# Designing a minibinder against a Thermoanaerobacterium protein

The target is the Arc-like DNA binding domain-containing protein from Thermoanaerobacterium: MSEVTNNIEKDNKFSGEIRIRMPKSLHKELSSQAKEEGTSLNQYIIYRLSKNTEESTIKQEPFFINLAKRIKEILESSKIDELGNLTLKDIKTIIDNKYKDGLIQKETYDDWKSCSDALKLQALLIIKNWKK

The starting minibinder is: QSPKEIALKRLKKLKKKLKKKAKKSSGKNKEEYKALLELVEEMESAVSGVTSPIELRSLARSVLNFIRSLQ

All structures and changes in binding described here are computational predictions, not experimental observations.

1. What happens when the binder takes A46E/E55L, one mutation in helix 2 and one in helix 3? Predicted binding is reduced, so the starting sequence remains the working design. Binder A46 rests against target A118, E55 has no consistent partner, and the variant cannot be placed reliably on the target. A charged glutamate may fit poorly in a small nonpolar contact, though either mutation could be responsible.

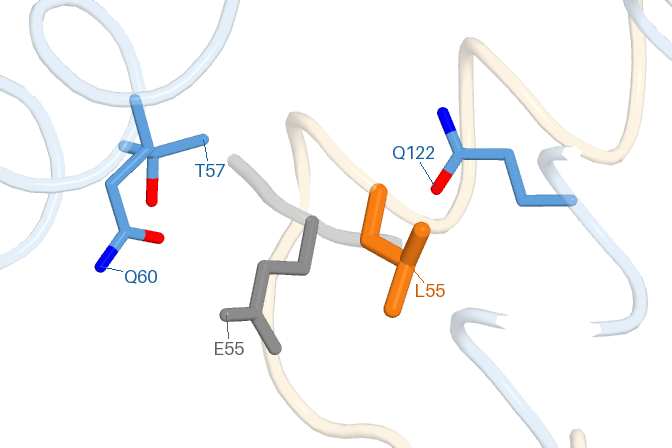
E55L is overlaid on the earlier pose near target T57, Q60 and Q122, with the old side chain gray, the new one orange and target residues blue. Only one of the repeated predictions is pictured each time, with dashes for its possible hydrogen bonds; the text goes by what most predictions agree on, which may be fewer bonds.

2. How does the binder fare with the smaller side chains of A35G/L59V? Predicted affinity falls, and the pair is dropped. A35 in helix 2 grazes target N85 and T87, and L59 in helix 3 lies against target Q122, but their replacements have no dependable modelled position. Glycine may loosen the helix, or valine may lack leucine's reach.

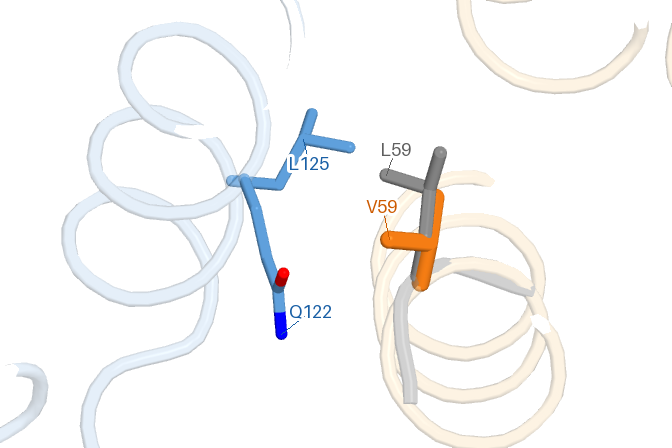
L59V is overlaid on the earlier pose beside target Q122 and L125.

3. What comes of reversing two charges on helix 2 with E32R/E38K? Predicted binding is essentially unchanged, and the working design stays. R32 brushes target N85 as the glutamate did, while K38 makes lighter contact with target T87 than E38 did. Neither negative charge seems essential here.

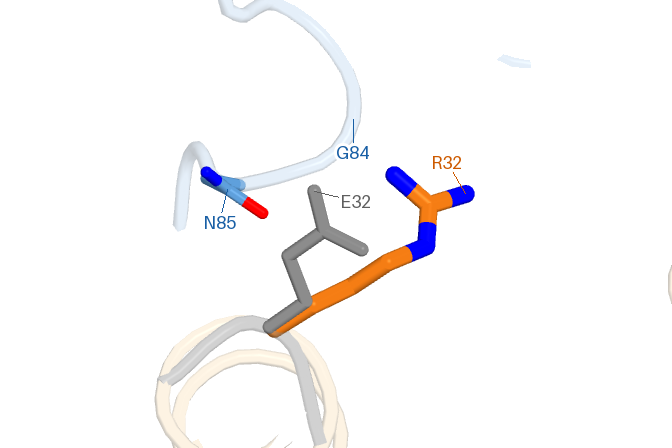
E32R is shown near target G84 and N85, with the old binder laid onto the new pose.

4. What does L59Q/V63F do in helix 3? It is predicted to destabilize the complex and is set aside. Beforehand, L59 meets target Q122 and V63 just reaches target L125; afterwards, no clear binding arrangement emerges. Glutamine gives up hydrophobic surface and phenylalanine needs more room than valine, so either could be the cause.

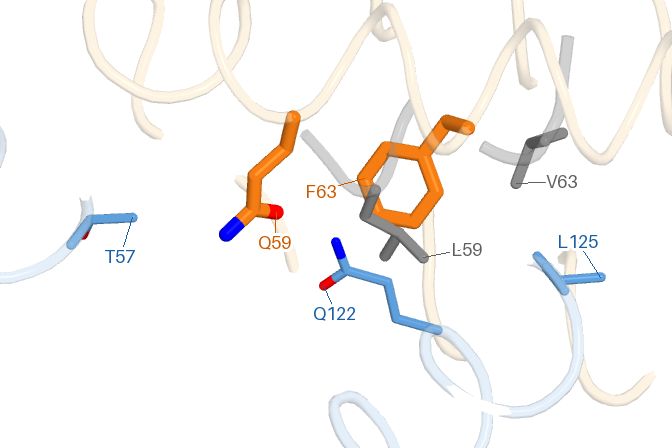
L59Q/V63F is overlaid on the earlier pose with target T57, Q122 and L125.

5. Suppose the binder carries E42K/L59D instead: what follows? Predicted affinity falls, and neither is kept. E42 in helix 2 sits against target T87 and L88 and hydrogen-bonds to the backbone of target L88 and K89. The variant's placement is uncertain, but lysine cannot accept hydrogen bonds as glutamate does. Aspartate also puts a charge where leucine met target Q122, which may add to the loss.

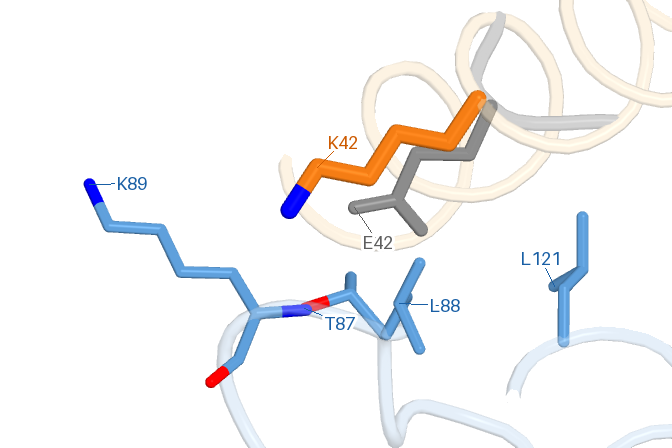
E42K is overlaid on the earlier pose among target T87, L88, K89 and L121.

6. What is the effect of S62F alone, in helix 3? Predicted binding is reduced, so serine stays. S62 lies close against target L125, whereas the phenylalanine variant finds no convincing fit. An aromatic ring might seem a natural partner for leucine, but the gap is probably too narrow for it.

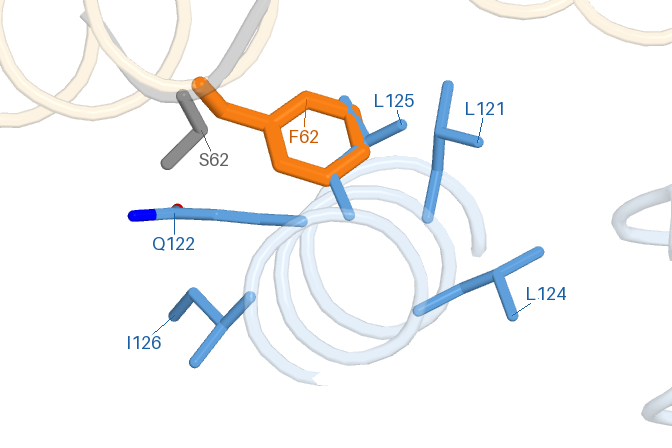
S62F is overlaid on the earlier pose with target L121, Q122, L124, L125 and I126.

7. How does E42R/A46I, both in helix 2, compare with the working design? The pair is predicted to destabilize the complex and is discarded. Its contacts cannot be assigned with confidence. Arginine presumably forfeits the hydrogen bonds that E42 makes to the target backbone, so this round cannot tell us whether isoleucine suits the spot beside target A118.

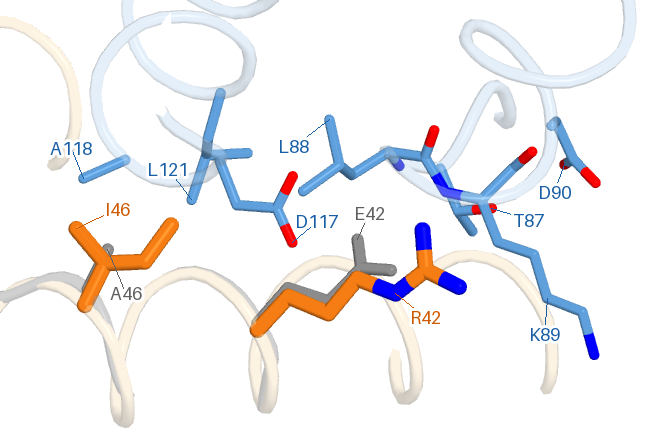
E42R/A46I is overlaid on the earlier pose with target T87, L88, K89, D117, A118 and L121.

8. Does I54M, early in helix 3, make a difference? Predicted affinity holds about level, and isoleucine is retained. Neither side chain keeps a steady contact with the target, which probably explains why exchanging one hydrophobic residue for another matters so little.

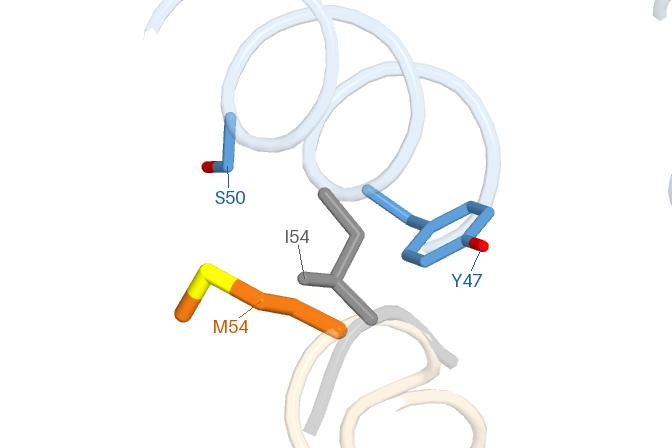
I54M is shown with target Y47 and S50, with the old binder laid onto the new pose.

9. What about E38R/N65F, spanning helices 2 and 3? Predicted binding is reduced, and the working design stands. E38 leans on target T87 and N65 skims target N129, while the variant has no well-defined position on the target. Since lysine was tolerated at position 38 in round 3, suspicion leans toward the phenylalanine, but no variant isolates it.

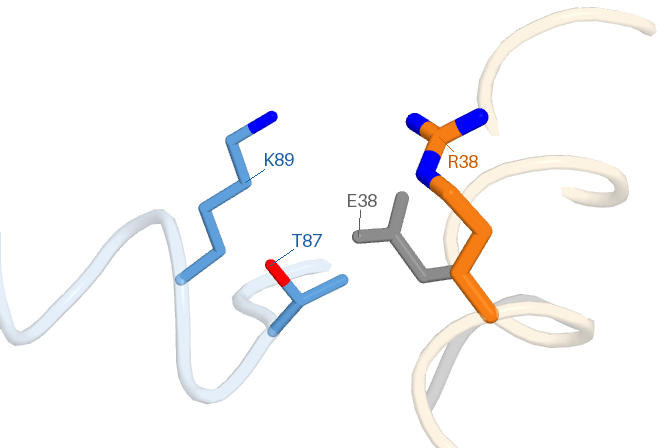
E38R is overlaid on the earlier pose beside target T87 and K89.

10. What happens with E42F as the only mutation? Predicted affinity falls, so glutamate remains. The modelled complex becomes unreliable, and this time position 42 alone is responsible. A ring could offer surface to target T87 and L88, but it cannot hydrogen-bond to the backbone of target L88 and K89, suggesting that those bonds are what make E42 valuable.

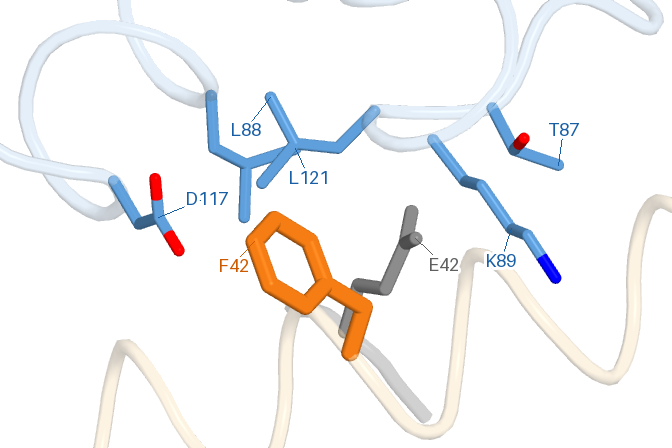
E42F is overlaid on the earlier pose among target T87, L88, K89, D117 and L121.

11. How does the binder respond to E32T? Predicted binding is about the same, and the mutation is not adopted. Threonine, like glutamate, makes only glancing contact with target N85. Together with round 3, this suggests that the edge of the interface accepts quite different polar side chains.

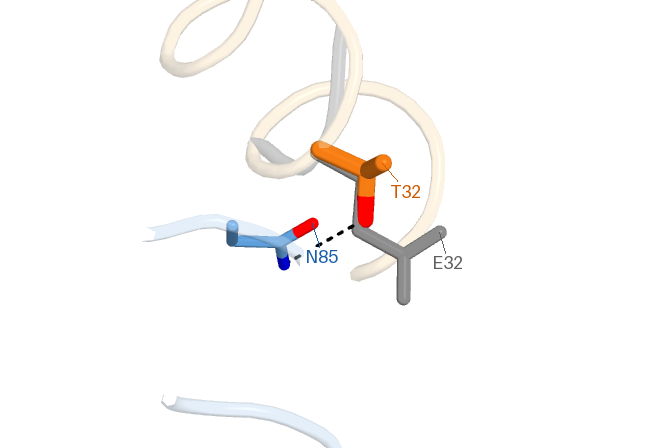
E32T is shown beside target N85, with the old binder laid onto the new pose.

12. Where does I54L/L59K, in helix 3, lead? It is predicted to destabilize the complex and is left behind, with no trustworthy picture of its contacts. I54 has no regular target partner and tolerated methionine, so the likelier cause is a charge replacing the leucine next to target Q122. That remains an inference, because the mutations come together.

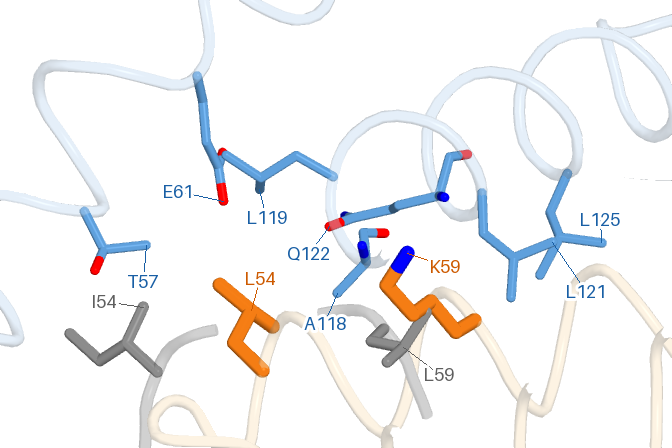
I54L/L59K is overlaid on the earlier pose with target residues including A118, L121, Q122 and L125.

13. What if two hydrophobic residues turn polar, through V50E/I54N? Predicted affinity falls, and both are rejected. V50, in the loop between helices 2 and 3, lightly touches target A118, and I54 has no lasting contact. With the variant's binding arrangement unresolved, these sparse contacts do not explain the loss.

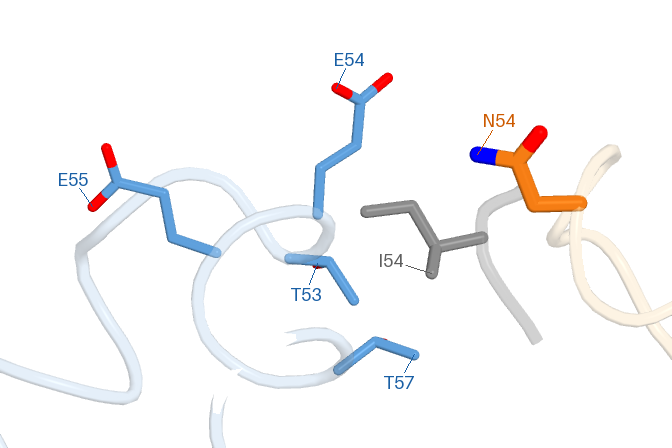
I54N is overlaid on the earlier pose with target T53, E54, E55 and T57.

14. What does L36F bring to helix 2? Predicted binding is reduced, so leucine is kept. L36 makes no sustained contact with the target, yet the variant cannot be positioned with any certainty. The contacts offer no explanation, though a larger ring might disturb how the binder's own helices fit together.

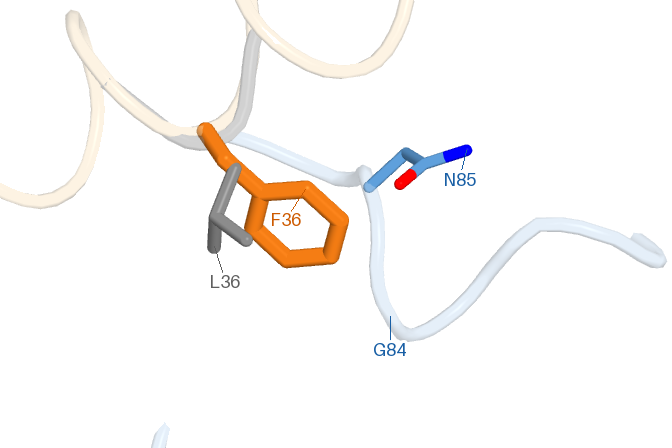
L36F is overlaid on the earlier pose with target G84 and N85.

15. What follows from adding a hydroxyl in helix 3 with F66Y? Predicted affinity rises sharply, and this variant becomes the working design. Tyrosine lies against target L125 and K128 just as phenylalanine did, so the contacts alone do not account for the gain. Perhaps a ring with a polar tip better suits a site bordered by both a leucine and a charged lysine.

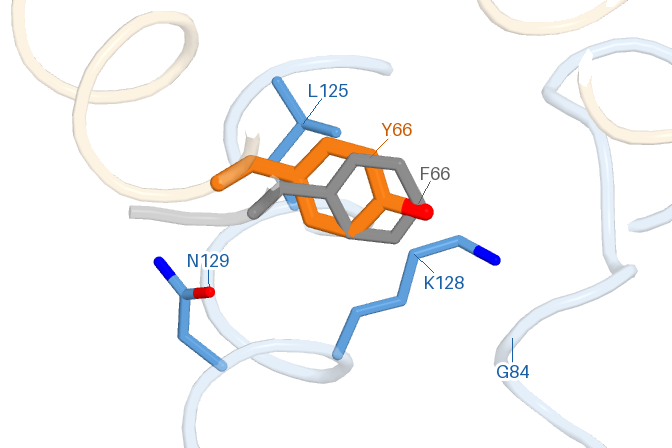
F66Y is shown with target G84, L125, K128 and N129.

16. With Y66 in place, how does E32F/A46V fare? Predicted binding is improved, and both mutations join the working design. In the Y66 design, E32 rests on target N85, near the like charge of target E82; F32 removes that possible repulsion and settles against target G84. V46 extends alanine's contact with target A118 to target D117 and L121. Elsewhere, binder E55 gains contact with target A118 and binder L59 with target L121, while binder L39 loses touch with target T87. Charge relief and a fuller fit are both plausible, and the round does not separate them.

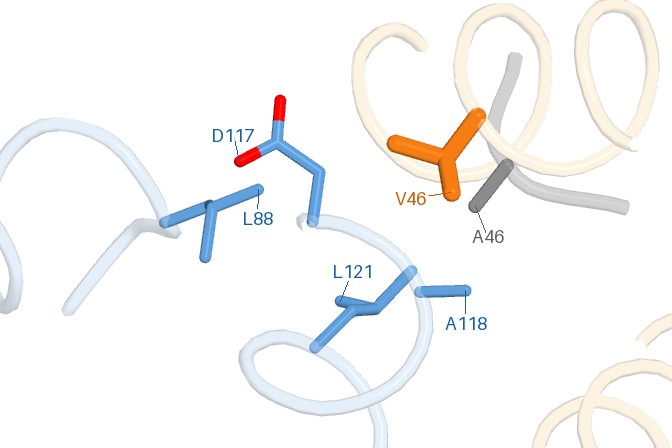
A46V is shown among target L88, D117, A118 and L121.

17. What is the result of L18A/E38T, in helices 1 and 2? The pair is predicted to stabilize the complex and is carried forward. Position 18 has no steady target contact before or after, and T38 sits against target T87 as E38 did. A compact, neutral side chain may suit that spot, or A18 may act through the binder's fold; the contacts do not settle it.

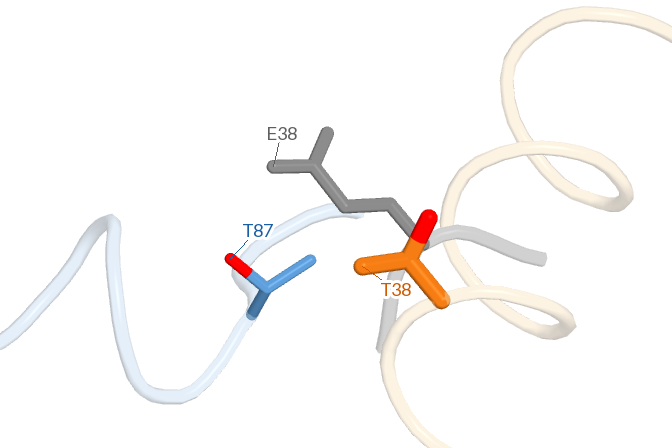
E38T is shown beside target T87.

18. And what of F32L/R57D, in helices 2 and 3? Predicted affinity falls, leaving the working design as it was. F32 rests against target G84, whereas L32 only grazes target G84 and N85. A flat ring may cover the backbone at glycine better than a branched chain does. Position 57 has no consistent target contact in either form, but its charge reversal could also contribute.

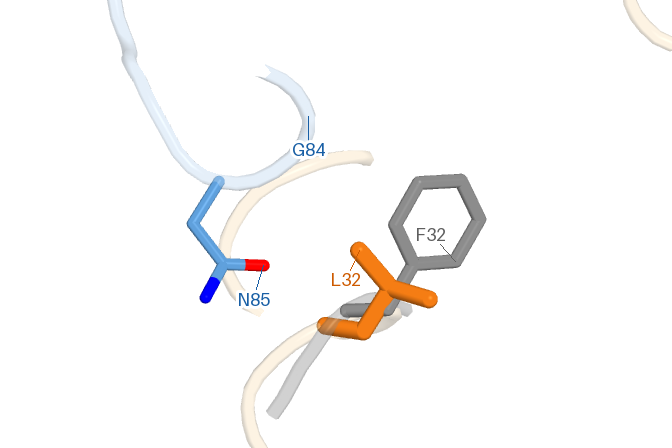
F32L is shown beside target G84 and N85.

The best design overall comes from round 17 and carries L18A/E32F/E38T/A46V/F66Y. Its interface is modelled with confidence, and its predicted binding is greatly improved over the start.

Its sequence is: QSPKEIALKRLKKLKKKAKKKAKKSSGKNKEFYKALLTLVEEMESVVSGVTSPIELRSLARSVLNYIRSLQ

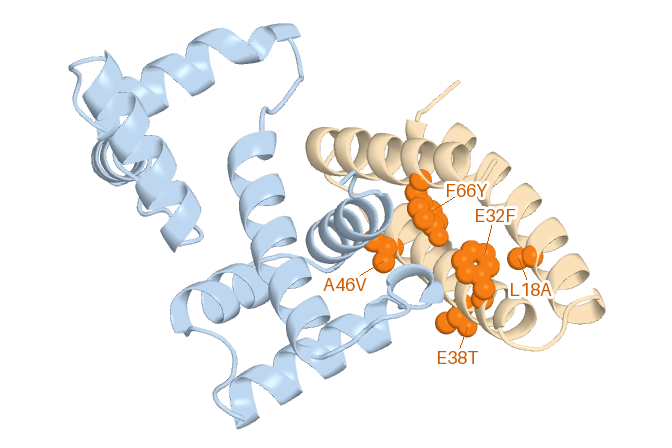
The whole final complex is shown with the target pale blue, the binder pale orange and the side chains that differ from the start as orange spheres.

What, then, does this target want from a binder? The predictions favor an interface built from helices 2 and 3. On helix 2, they favor glutamate at position 42, hydrogen-bonded to the backbone of target L88 and K89. Nonpolar side chains surround it: L39 against target K128, M43 against target L121 and L125, and V46 against target D117, A118 and L121. Toward the edge, F32 covers target G84, A35 meets target N85 and T38 meets target T87. The support for F32, T38 and V46 comes only from paired mutations.

On helix 3, the predictions most clearly favor tyrosine at position 66, against target L125 and K128. They also favor leucine at 59, beside target L121 and Q122, and a small residue at 62, where serine now touches target Q122. Binder E55, S58 and S69 hydrogen-bond to target S116, Q122 and N129 respectively, although no round tests those bonds individually.

The predictions argue against replacing E42 and against phenylalanine at 36 or 62. Shorter, polar or charged residues at 59 also look unfavorable, though each was tried alongside another mutation.